The target is the CST complex subunit Ten1 from Dothideomycetes incertae sedis.

Target sequence: MSTPIPSKLIFLSDLPTHKARDKVRFLACVETYDPVLGLLHCTHAYPRASTPVIAHIQVNLVLESLTHALLQTGAWLNVIGYVAERPPGRNPYGGVRATRLPGARSVFVQAVVVWEAGEVAVAQYERALEGRKACAI

Starting minibinder: MSKEQASPIVDDAVVDWEADPDPFPPKPNKENFLKALKRFVKFVITDLPKDTNPSEEKKKKYKELKEKVKKAKNPKELKEIFNEFLKILNSQ

Co-folded model of the target and the binder:
Amino acid sequence: MSTPIPSKLIFLSDLPTHKARDKVRFLACVETYDPVLGLLHCTHAYPRASTPVIAHIQVNLVLESLTHALLQTGAWLNVIGYVAERPPGRNPYGGVRATRLPGARSVFVQAVVVWEAGEVAVAQYERALEGRKACAI
Amino acid sequence: MSKEQASPIVDDAVVDWEADPDPFPPKPNKENFLKALKRFVKFVITDLPKDTNPSEEKKKKYKELKEKVKKAKNPKELKEIFNEFLKILNSQ
């Protein structure tokens, strides 16, 4: 028997530094939704100098709890989930990789809770999380 | 979806809520978190019984639980409602 632990609040761009089964929370902007694969492809390009990262968010377990608006390009949402292993033998990156984010790192996340960010002040969020990370060293 | 898939989601949501899942602006995120979790729990209470041929007594109880979901003020209350649902689902 195991008890869940709290997620670690991170930038989406931090995802490549995490291992499978890590529980994370991050703010994400929807680039596209793939209904066949049940994936939201999301980004958050911060810090500005960071290597681009695409979060492929598996929403299969929570899809019925999402609103149509959250699946639209440009929507901001909060994600709590577990870093997942890359799916074997297929190219889930084709459309997004090929057209918009050359050289981007891809990380898969199994969503547990996803909710609308509301009227997010993204710059204020970025400053606050940056400060939090500096203190956690 | 199965009860084995749904229960960990509810448990995870309670843990992250108690750890203050919205420690930064934007401030409305706690309300939106709760709304998303309500949609999830309501869906599970609606969906899981479909294959169980529930009695009229059970159907009435599920309806009452969905009304409680609407009124829940936090994820801990939703977990209590979900656990009551599971007890009814597993009863004869």
């Amino acid at each position: 028997m195991s008890t869940p632990i709290p997620s670690k609040l991170i930038f989406l761009s931090d995802l490549p530094t995490h291992k499978a089964r890590d529980k994370v929370r991050f703010l994400a902007c929807v680039e596209t939704y793939d209904p066949v694969l049940g994936l939201l492809h999301c980004t958050h390009a911060y810090p500005r100098a960071s290597t681009p990262v695409i979060a492929h968010i598996q929403v299969n377990l929570v899809l019925e709890s999402l609103t149509h608006a959250l699946l639209q390009t440009g929507a901001w949402l909060n994600v709590i989930g577990y870093v997942a292993e890359r799916p074997p033998g297929r190219n889930p990156y084709g459309g997004v990789r090929a057209t918009r984010l050359p050289g981007a790192r891809s990380v898969f996340v199994q969503a547990v809770v996803v909710w609308e960010a509301g009227e997010v002040a993204v710059a204020q969020y970025e400053r606050a999380l940056e400060g939090r990370k500096a203190c956690a060293i | 979806m199965s009860k084995e898939q749904a229960s960990p989601i509810v448990d995870d949501a309670v843990v992250d809520w108690e750890a203050d899942p919205d420690p930064f602006p934007p401030k409305p995120n706690k309300e939106n978190f709760l709304k998303a979790l309500k949609r999830f729990v309501k869906f599970v209470i609606t969906d899981l019984p479909k294959d169980t041929n529930p009695s009229e007594e059970k159907k009435k109880k599920y309806k009452e639980l969905k009304e409680k979901v609407k009124k829940a003020k936090n994820p801990k209350e939703l977990k209590e409602i979900f656990n009551e649902f599971l007890k009814i689902l597993n009863s004869q």

All structures and binding outcomes here are computed predictions, with no experiment behind them.

Does binding get better or worse with D to E at binder position 12, N to R at 32 and F to Y at 33? D12 forms a salt bridge with target K23, N32 hydrogen-bonds to the backbone of target E116, and F33 rests on target V113 and W115. Much worse, most likely. E12 and Y33 keep their contacts, while R32 trades the backbone bond for a salt bridge with E116, making it the likeliest culprit.

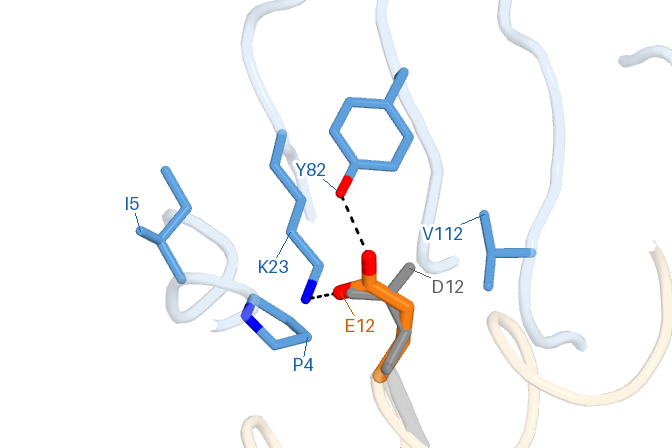
D to E at position 12, old side chain gray and new orange, with target residues including K23 and Y82 in blue. Dashes in these pictures mark polar contacts in a single prediction; some don't hold up in repeat predictions, and the text doesn't count them.

Would D to E at 22, F to V at 24 and N to R at 32 hurt binding? In the binder's loop, D22 grazes target R25 and F24 lies against target L9, A128, L129 and R132, while N32, on the second helix, holds target E116. Yes, they're predicted to hurt badly. No reliable bound arrangement emerges, perhaps partly because valine is too short to cover that largely greasy patch.

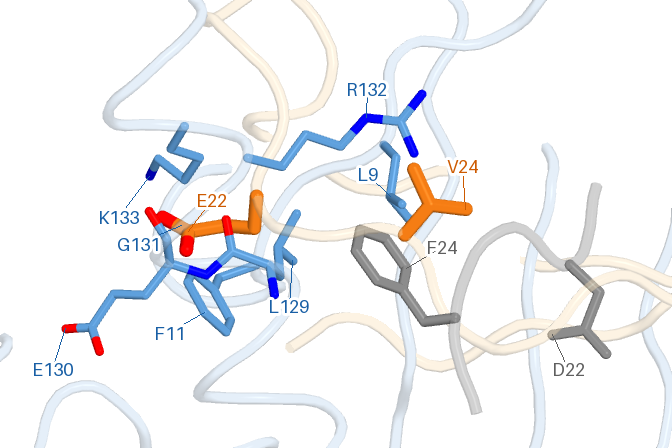
F to V at 24 and D to E at 22, overlaid on the parent's pose near target L9, L129 and R132.

Do P to E at 8 and P to D at 21 sacrifice binding strength? P8 has no steady partner, and the backbone of P21 hydrogen-bonds to target R25. No, predicted strength improves, and this variant becomes the parent. The contacts don't explain why: neither new residue touches the target steadily, and binder F24 leaves target L9, L129 and R132 for Q124.

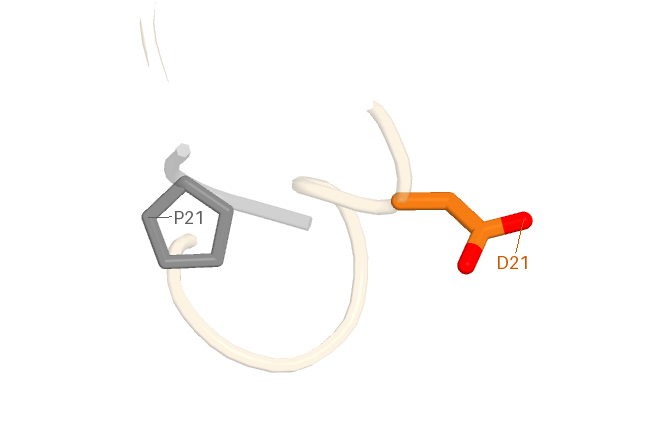
P to D at 21, with the earlier binder overlaid on the new pose.

Is it better, worse or a tie with D to N at 11 and P to N at 25? D11 brushes target P4, and P25 makes no lasting contact. Worse, by the prediction. Contacts hardly change, so they offer no explanation, though losing proline's rigid ring may loosen the loop.

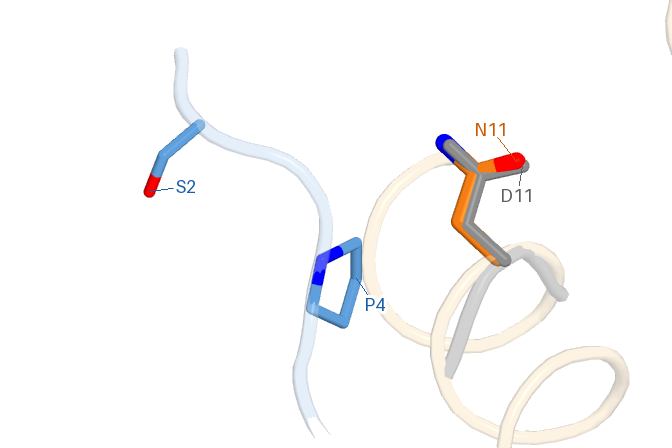
D to N at 11, beside target S2 and P4.

Does binding improve or decline with I to L at 9 and N to Q at 29? I9 sits against target L61 and V112, while N29 skims target W115, E116 and A117. It most likely declines. Q29 adds hydrogen bonds to target N78, W115 and A117, but the new leucine moves from target L61 to V62, which binder F40 stops touching. The polar gains may not repay the disturbed packing.

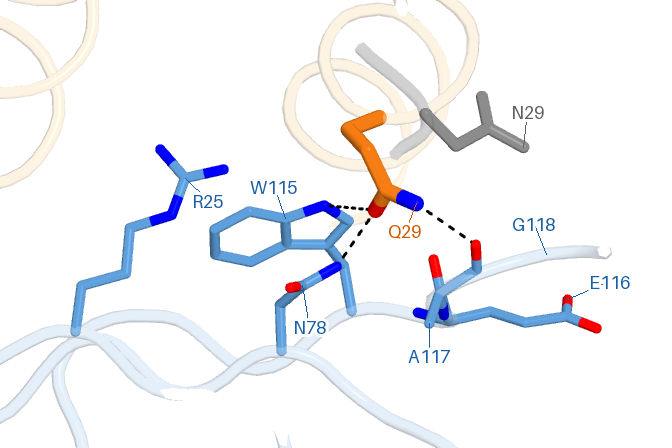
N to Q at 29, near target N78, W115 and A117.

Would D to A at 22, N to V at 32 and A to Y at 36 weaken the binder's grip? D22 just reaches target R132, N32 bonds to the backbone of target E116, and both N32 and A36 lean on target W115. Yes, a severe loss is predicted, with no trustworthy placement of the binder. Valine's side chain cannot hydrogen-bond, and tyrosine may be too large for alanine's space.

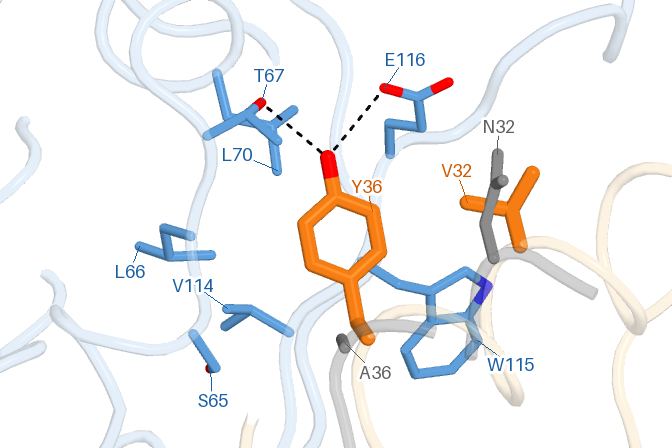
A to Y at 36 and N to V at 32, near target S65, W115 and E116.

Do A to Y at 19 and A to N at 36 cost binding strength? These alanines touch target P6 and W115, respectively. Yes, predicted strength falls sharply. Both replacements keep those partners, but binder D12 loses packing against target P4 and Y82, as does binder D16 against target S7. Larger side chains may be propping the first helix away.

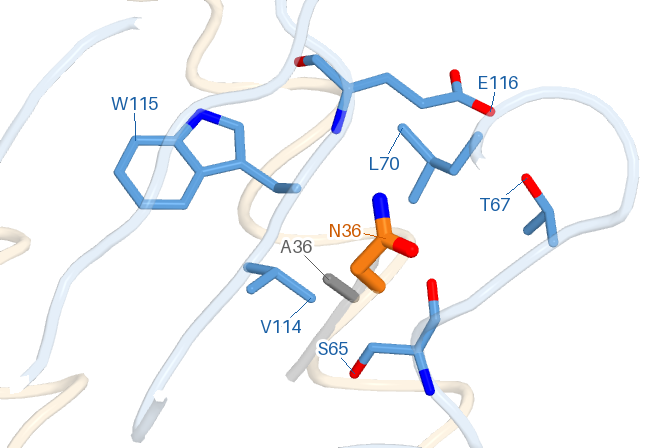
A to N at 36, with target S65, V114 and W115.

Better, worse or tie: where do F to W at 24 and P to L at 26 land? F24 touches target Q124, while P26 has no regular partner. Better, the prediction says, and both swaps carry forward. W24 stays on Q124, and L26 settles against target L9, Y125, A128 and L129. Binder P28 also picks up target R25 and W115. Covering the hydrophobic patch with leucine is a plausible reason, although the swaps aren't tested separately.

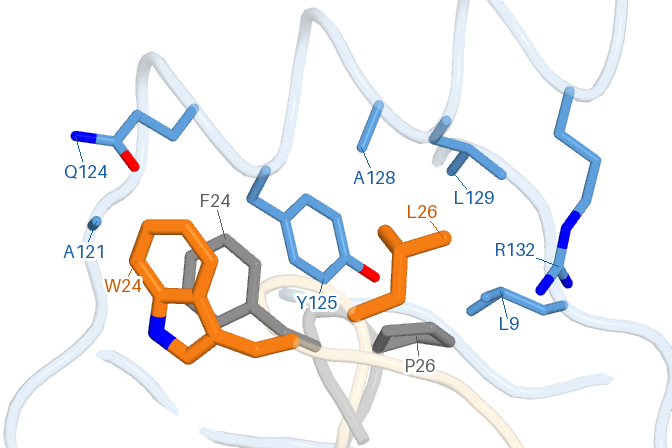
P to L at 26 and F to W at 24, with target L9, Q124, Y125, A128 and L129.

Which way does binding go with F to L at 33, A to L at 36 and F to H at 43? Along the second helix, F33 covers target V113 and W115, A36 lightly meets target S65, V114 and W115, and F43 lies on target E64. Far worse, most likely. L33 loses V113, L36 presses on S65 and W115, and binder N32 loses its bond to the target's E116 backbone. Redistributing bulk may unseat this helix.

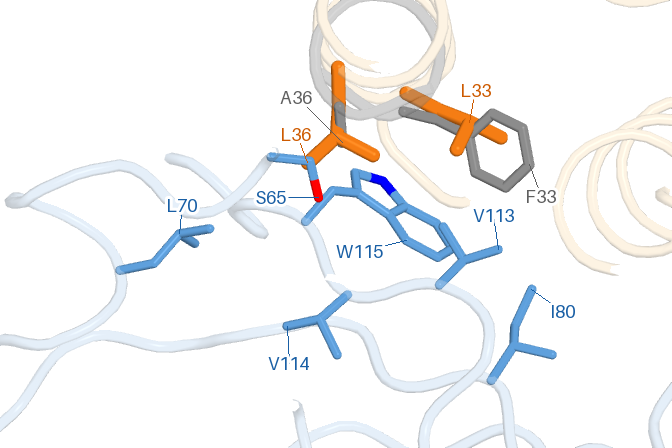
A to L at 36 and F to L at 33, around target S65, V113 and W115.

Would D to E at 16, A to K at 36 and R to H at 39 harm binding? D16 bonds with target S7 and K23 and touches P6 and I80, A36 grazes target W115, and R39 hydrogen-bonds to the backbone of target S65. Yes, the predicted harm is large. K36 gains a salt bridge with target E116, but H39 drops the backbone bond and E16 leaves P6. A new charge pair apparently cannot make up for poorer fit.

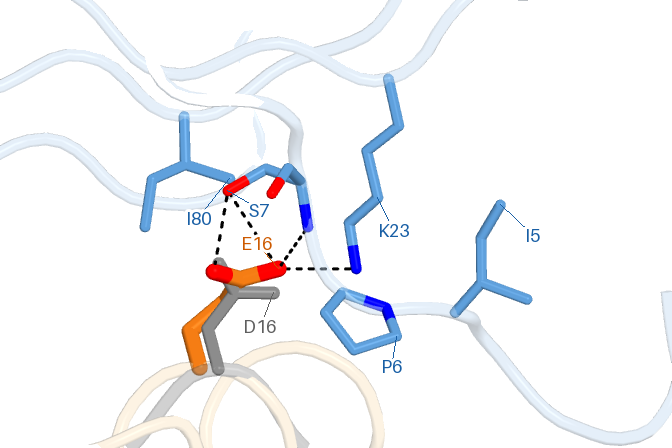
D to E at 16, among target P6, S7, K23 and I80.

Do D to K at 22 and R to K at 39 give up binding strength? In this parent, D22 forms salt bridges with target R25 and R132, and R39 holds the target's S65 backbone. Yes, a great deal, as modelled. K22 puts a positive charge beside R132, and K39 touches S65 without the hydrogen bond. Repulsion and lysine's shorter reach could both contribute.

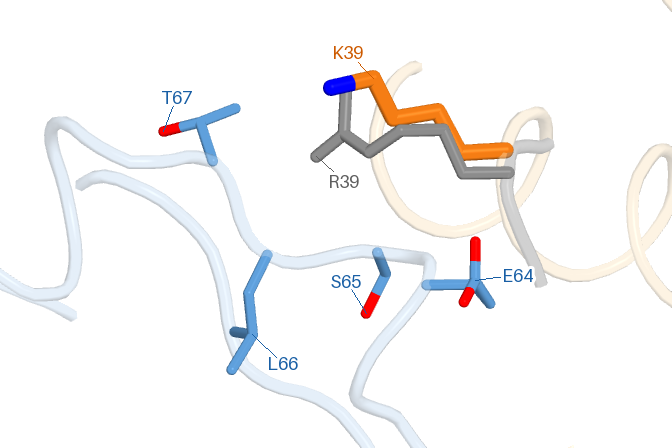
R to K at 39, beside target E64, S65 and T67.

Do L to M at 26 and P to I at 28 count as better, worse or a tie? L26 covers target L9, Y125, A128 and L129, and P28 meets target R25 and W115. A predicted tie, so the parent stays. M26 loses Y125 but bonds to R25 through its backbone, and I28 keeps proline's partners. Similar hydrophobic coverage seems to serve about equally well.

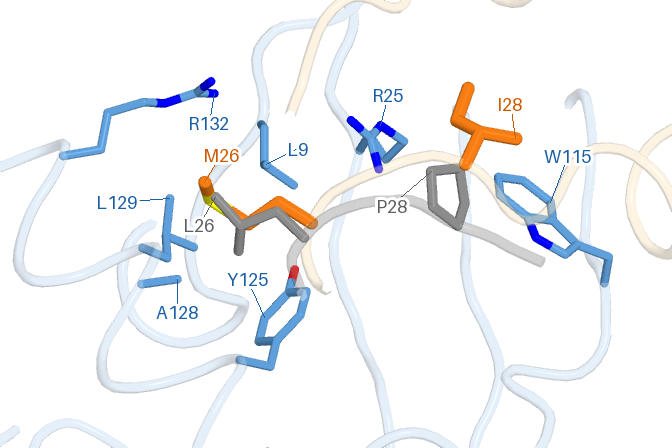
L to M at 26 and P to I at 28, with target L9, R25, W115 and L129.

Is binding stronger or weaker with N to K at 32 and F to D at 43? N32 touches target W115 and bonds to the E116 backbone, while F43 rests on target E64. Much weaker, most likely. K32 exchanges the backbone bond for a salt bridge, and binder D43 and D47 both end up near the negative E64. Charge repulsion and the missing bond are both reasonable suspects.

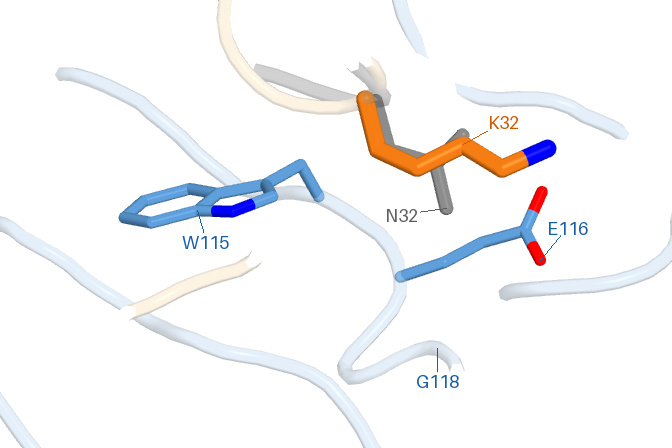
N to K at 32, near target W115, E116 and G118.

Would A to L at 19 and L to F at 26 hurt how the binder sticks? A19 touches target P6, and L26 occupies the patch around target L9 and Y125. Yes, they're expected to hurt considerably. F26 retains only Y125, and although L19 stays on P6, binder D12 and D16 lose some packing. Extra bulk at either site may spoil the fit.

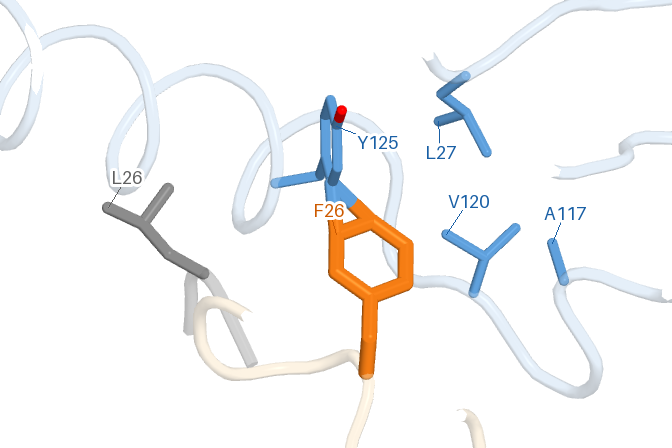
L to F at 26 near target V120 and Y125, with the parent overlaid on the new pose.

Is binding strength sacrificed by M to Y at 1 and D to F at 12? M1 lies on target L61, while D12 pairs with target K23 and hydrogen-bonds to target Y82. Yes, predicted strength drops steeply, and no convincing complex forms. Phenylalanine can make neither of those polar side-chain interactions, which probably matters, though Y1 may share the blame.

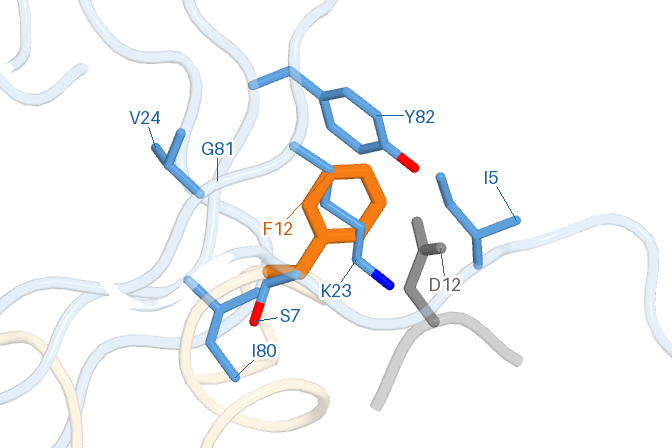
D to F at 12, overlaid on the parent's pose near target K23, I80 and Y82.

How do Q to K at 5, L to F at 26 and F to Q at 43 rate: better, worse or tie? Q5 brushes target L61, L26 covers the target's L9 patch, and F43 touches target E64. Worse, by a wide predicted margin. All three positions keep their partners, and binder P25 slips off target Q124. The contacts explain little, though a rigid ring at 26 may fit less comfortably than leucine.

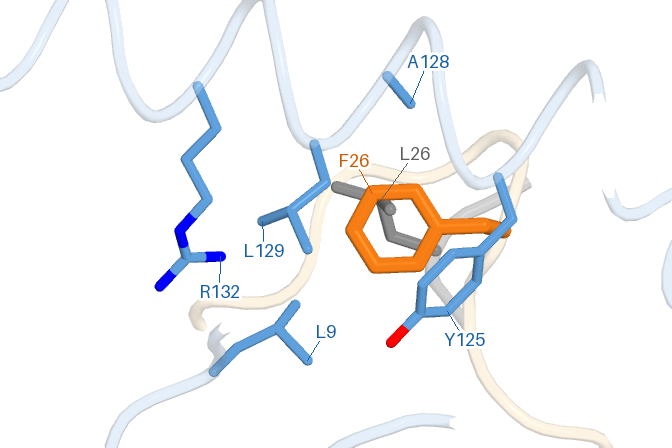
L to F at 26, against target L9, Y125, A128 and L129.

Does binding get worse or better with D to E at 12, D to Q at 22 and F to Y at 33? D12 engages target K23 and Y82, D22 bridges target R25 and R132, and F33 sits on target V113 and W115. Better, most likely, and this becomes the parent. E12 and Y33 preserve the main contacts. Q22 touches target L9 and hydrogen-bonds to R132, while binder D20 takes over the R25 salt bridge, a division of labor that may help. The same swaps at 12 and 33 appear in the first trial, which strengthens the suspicion against R32 there.

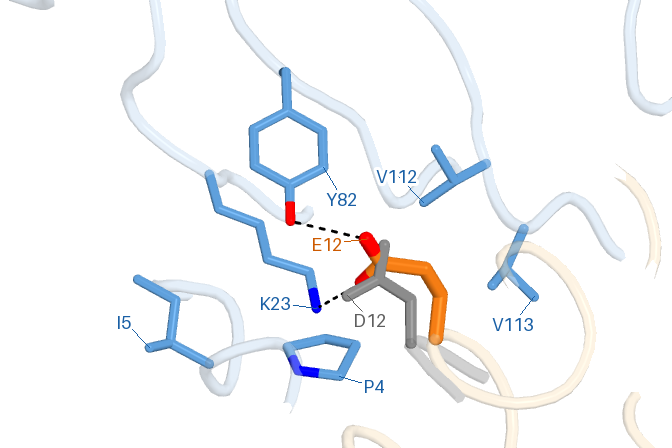
D to E at 12, with target P4, K23, Y82 and V112.

Would E to Q at 12, Y to W at 33 and F to I at 43 damage binding? E12 holds target K23 and Y82, Y33 covers target V113 and W115, and F43 meets target E64. Yes, heavy damage is predicted. Neutral Q12 still hydrogen-bonds to K23, but the salt bridges from binder positions 12 and 16 both vanish. W33 shifts from V113 to target I80, and I43 adds target S65. Lost charge pairing is a likely contributor.

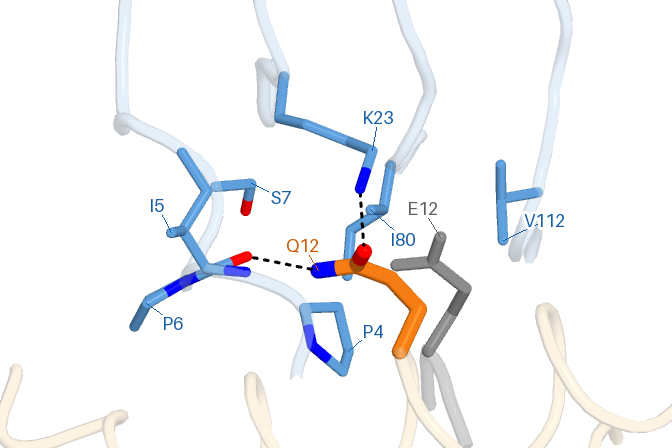
E to Q at 12, near target I5, K23 and V112.

Do P to K at 25 and N to L at 32 reduce binding strength? P25 now nestles against target V120, Q124 and A128, and N32 bonds to the target's E116 backbone. Yes, predicted strength is greatly reduced. K25 finds no steady partner, L32 touches target W115 and E116 without the bond, and the binder shifts, pulling its M1 and I9 off target L61. Both original residues may help hold it in register.

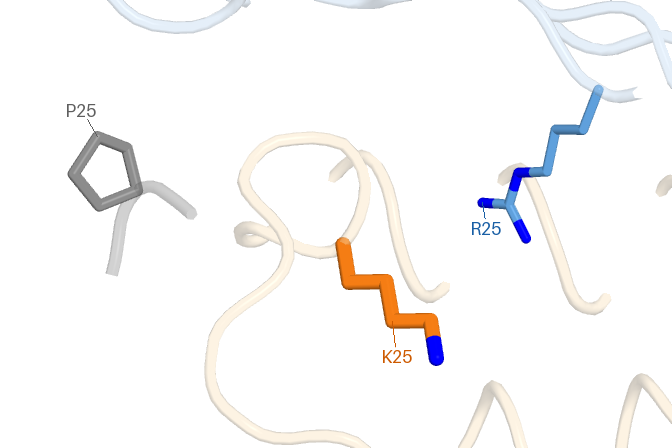
P to K at 25 near target R25, with the parent overlaid on the new pose.

The best design overall comes from the seventeenth trial and is predicted to bind far better than the start, with a confidently modelled interface. It carries P to E at 8, D to E at 12, P to D at 21, D to Q at 22, F to W at 24, P to L at 26 and F to Y at 33.

Final sequence: MSKEQASEIVDEAVVDWEADDQPWPLKPNKENYLKALKRFVKFVITDLPKDTNPSEEKKKKYKELKEKVKKAKNPKELKEIFNEFLKILNSQ

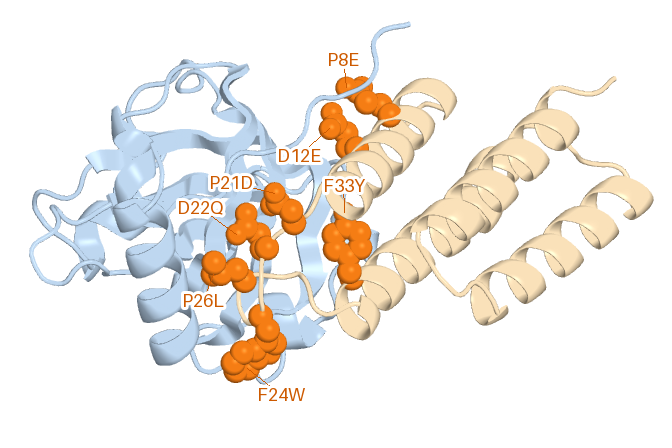
The final complex, with the target pale blue, the binder pale orange and side chains that differ from the start as orange spheres.

So what does Ten1 want from a binder? Since swaps always come in groups, preferences at single positions are inferences. On the binder's first helix, the predictions favor acids at 12 and 16, where E12 and D16 share target K23 and hydrogen-bond to target Y82 and S7, respectively. Around them, I9 and V15 supply hydrophobic packing, and position 19 does best as a small alanine.

In the loop, they favor leucine or methionine at 26 for the patch formed by target L9, A128 and L129, supported by tryptophan at 24 and proline at 25. Acidic or neutral polar residues, such as D20 and Q22, suit the target's R25 and R132.

On the second helix, they favor N32 and R39 for hydrogen bonds to the target's backbone, phenylalanine or tyrosine at 33 and alanine at 36 against target W115, and phenylalanine at 43. They argue against removing the charge at 12, enlarging 19 or 36, putting phenylalanine at 26, placing like charges beside target R132 or E64, and giving up the backbone hydrogen bond at 32 for a salt bridge.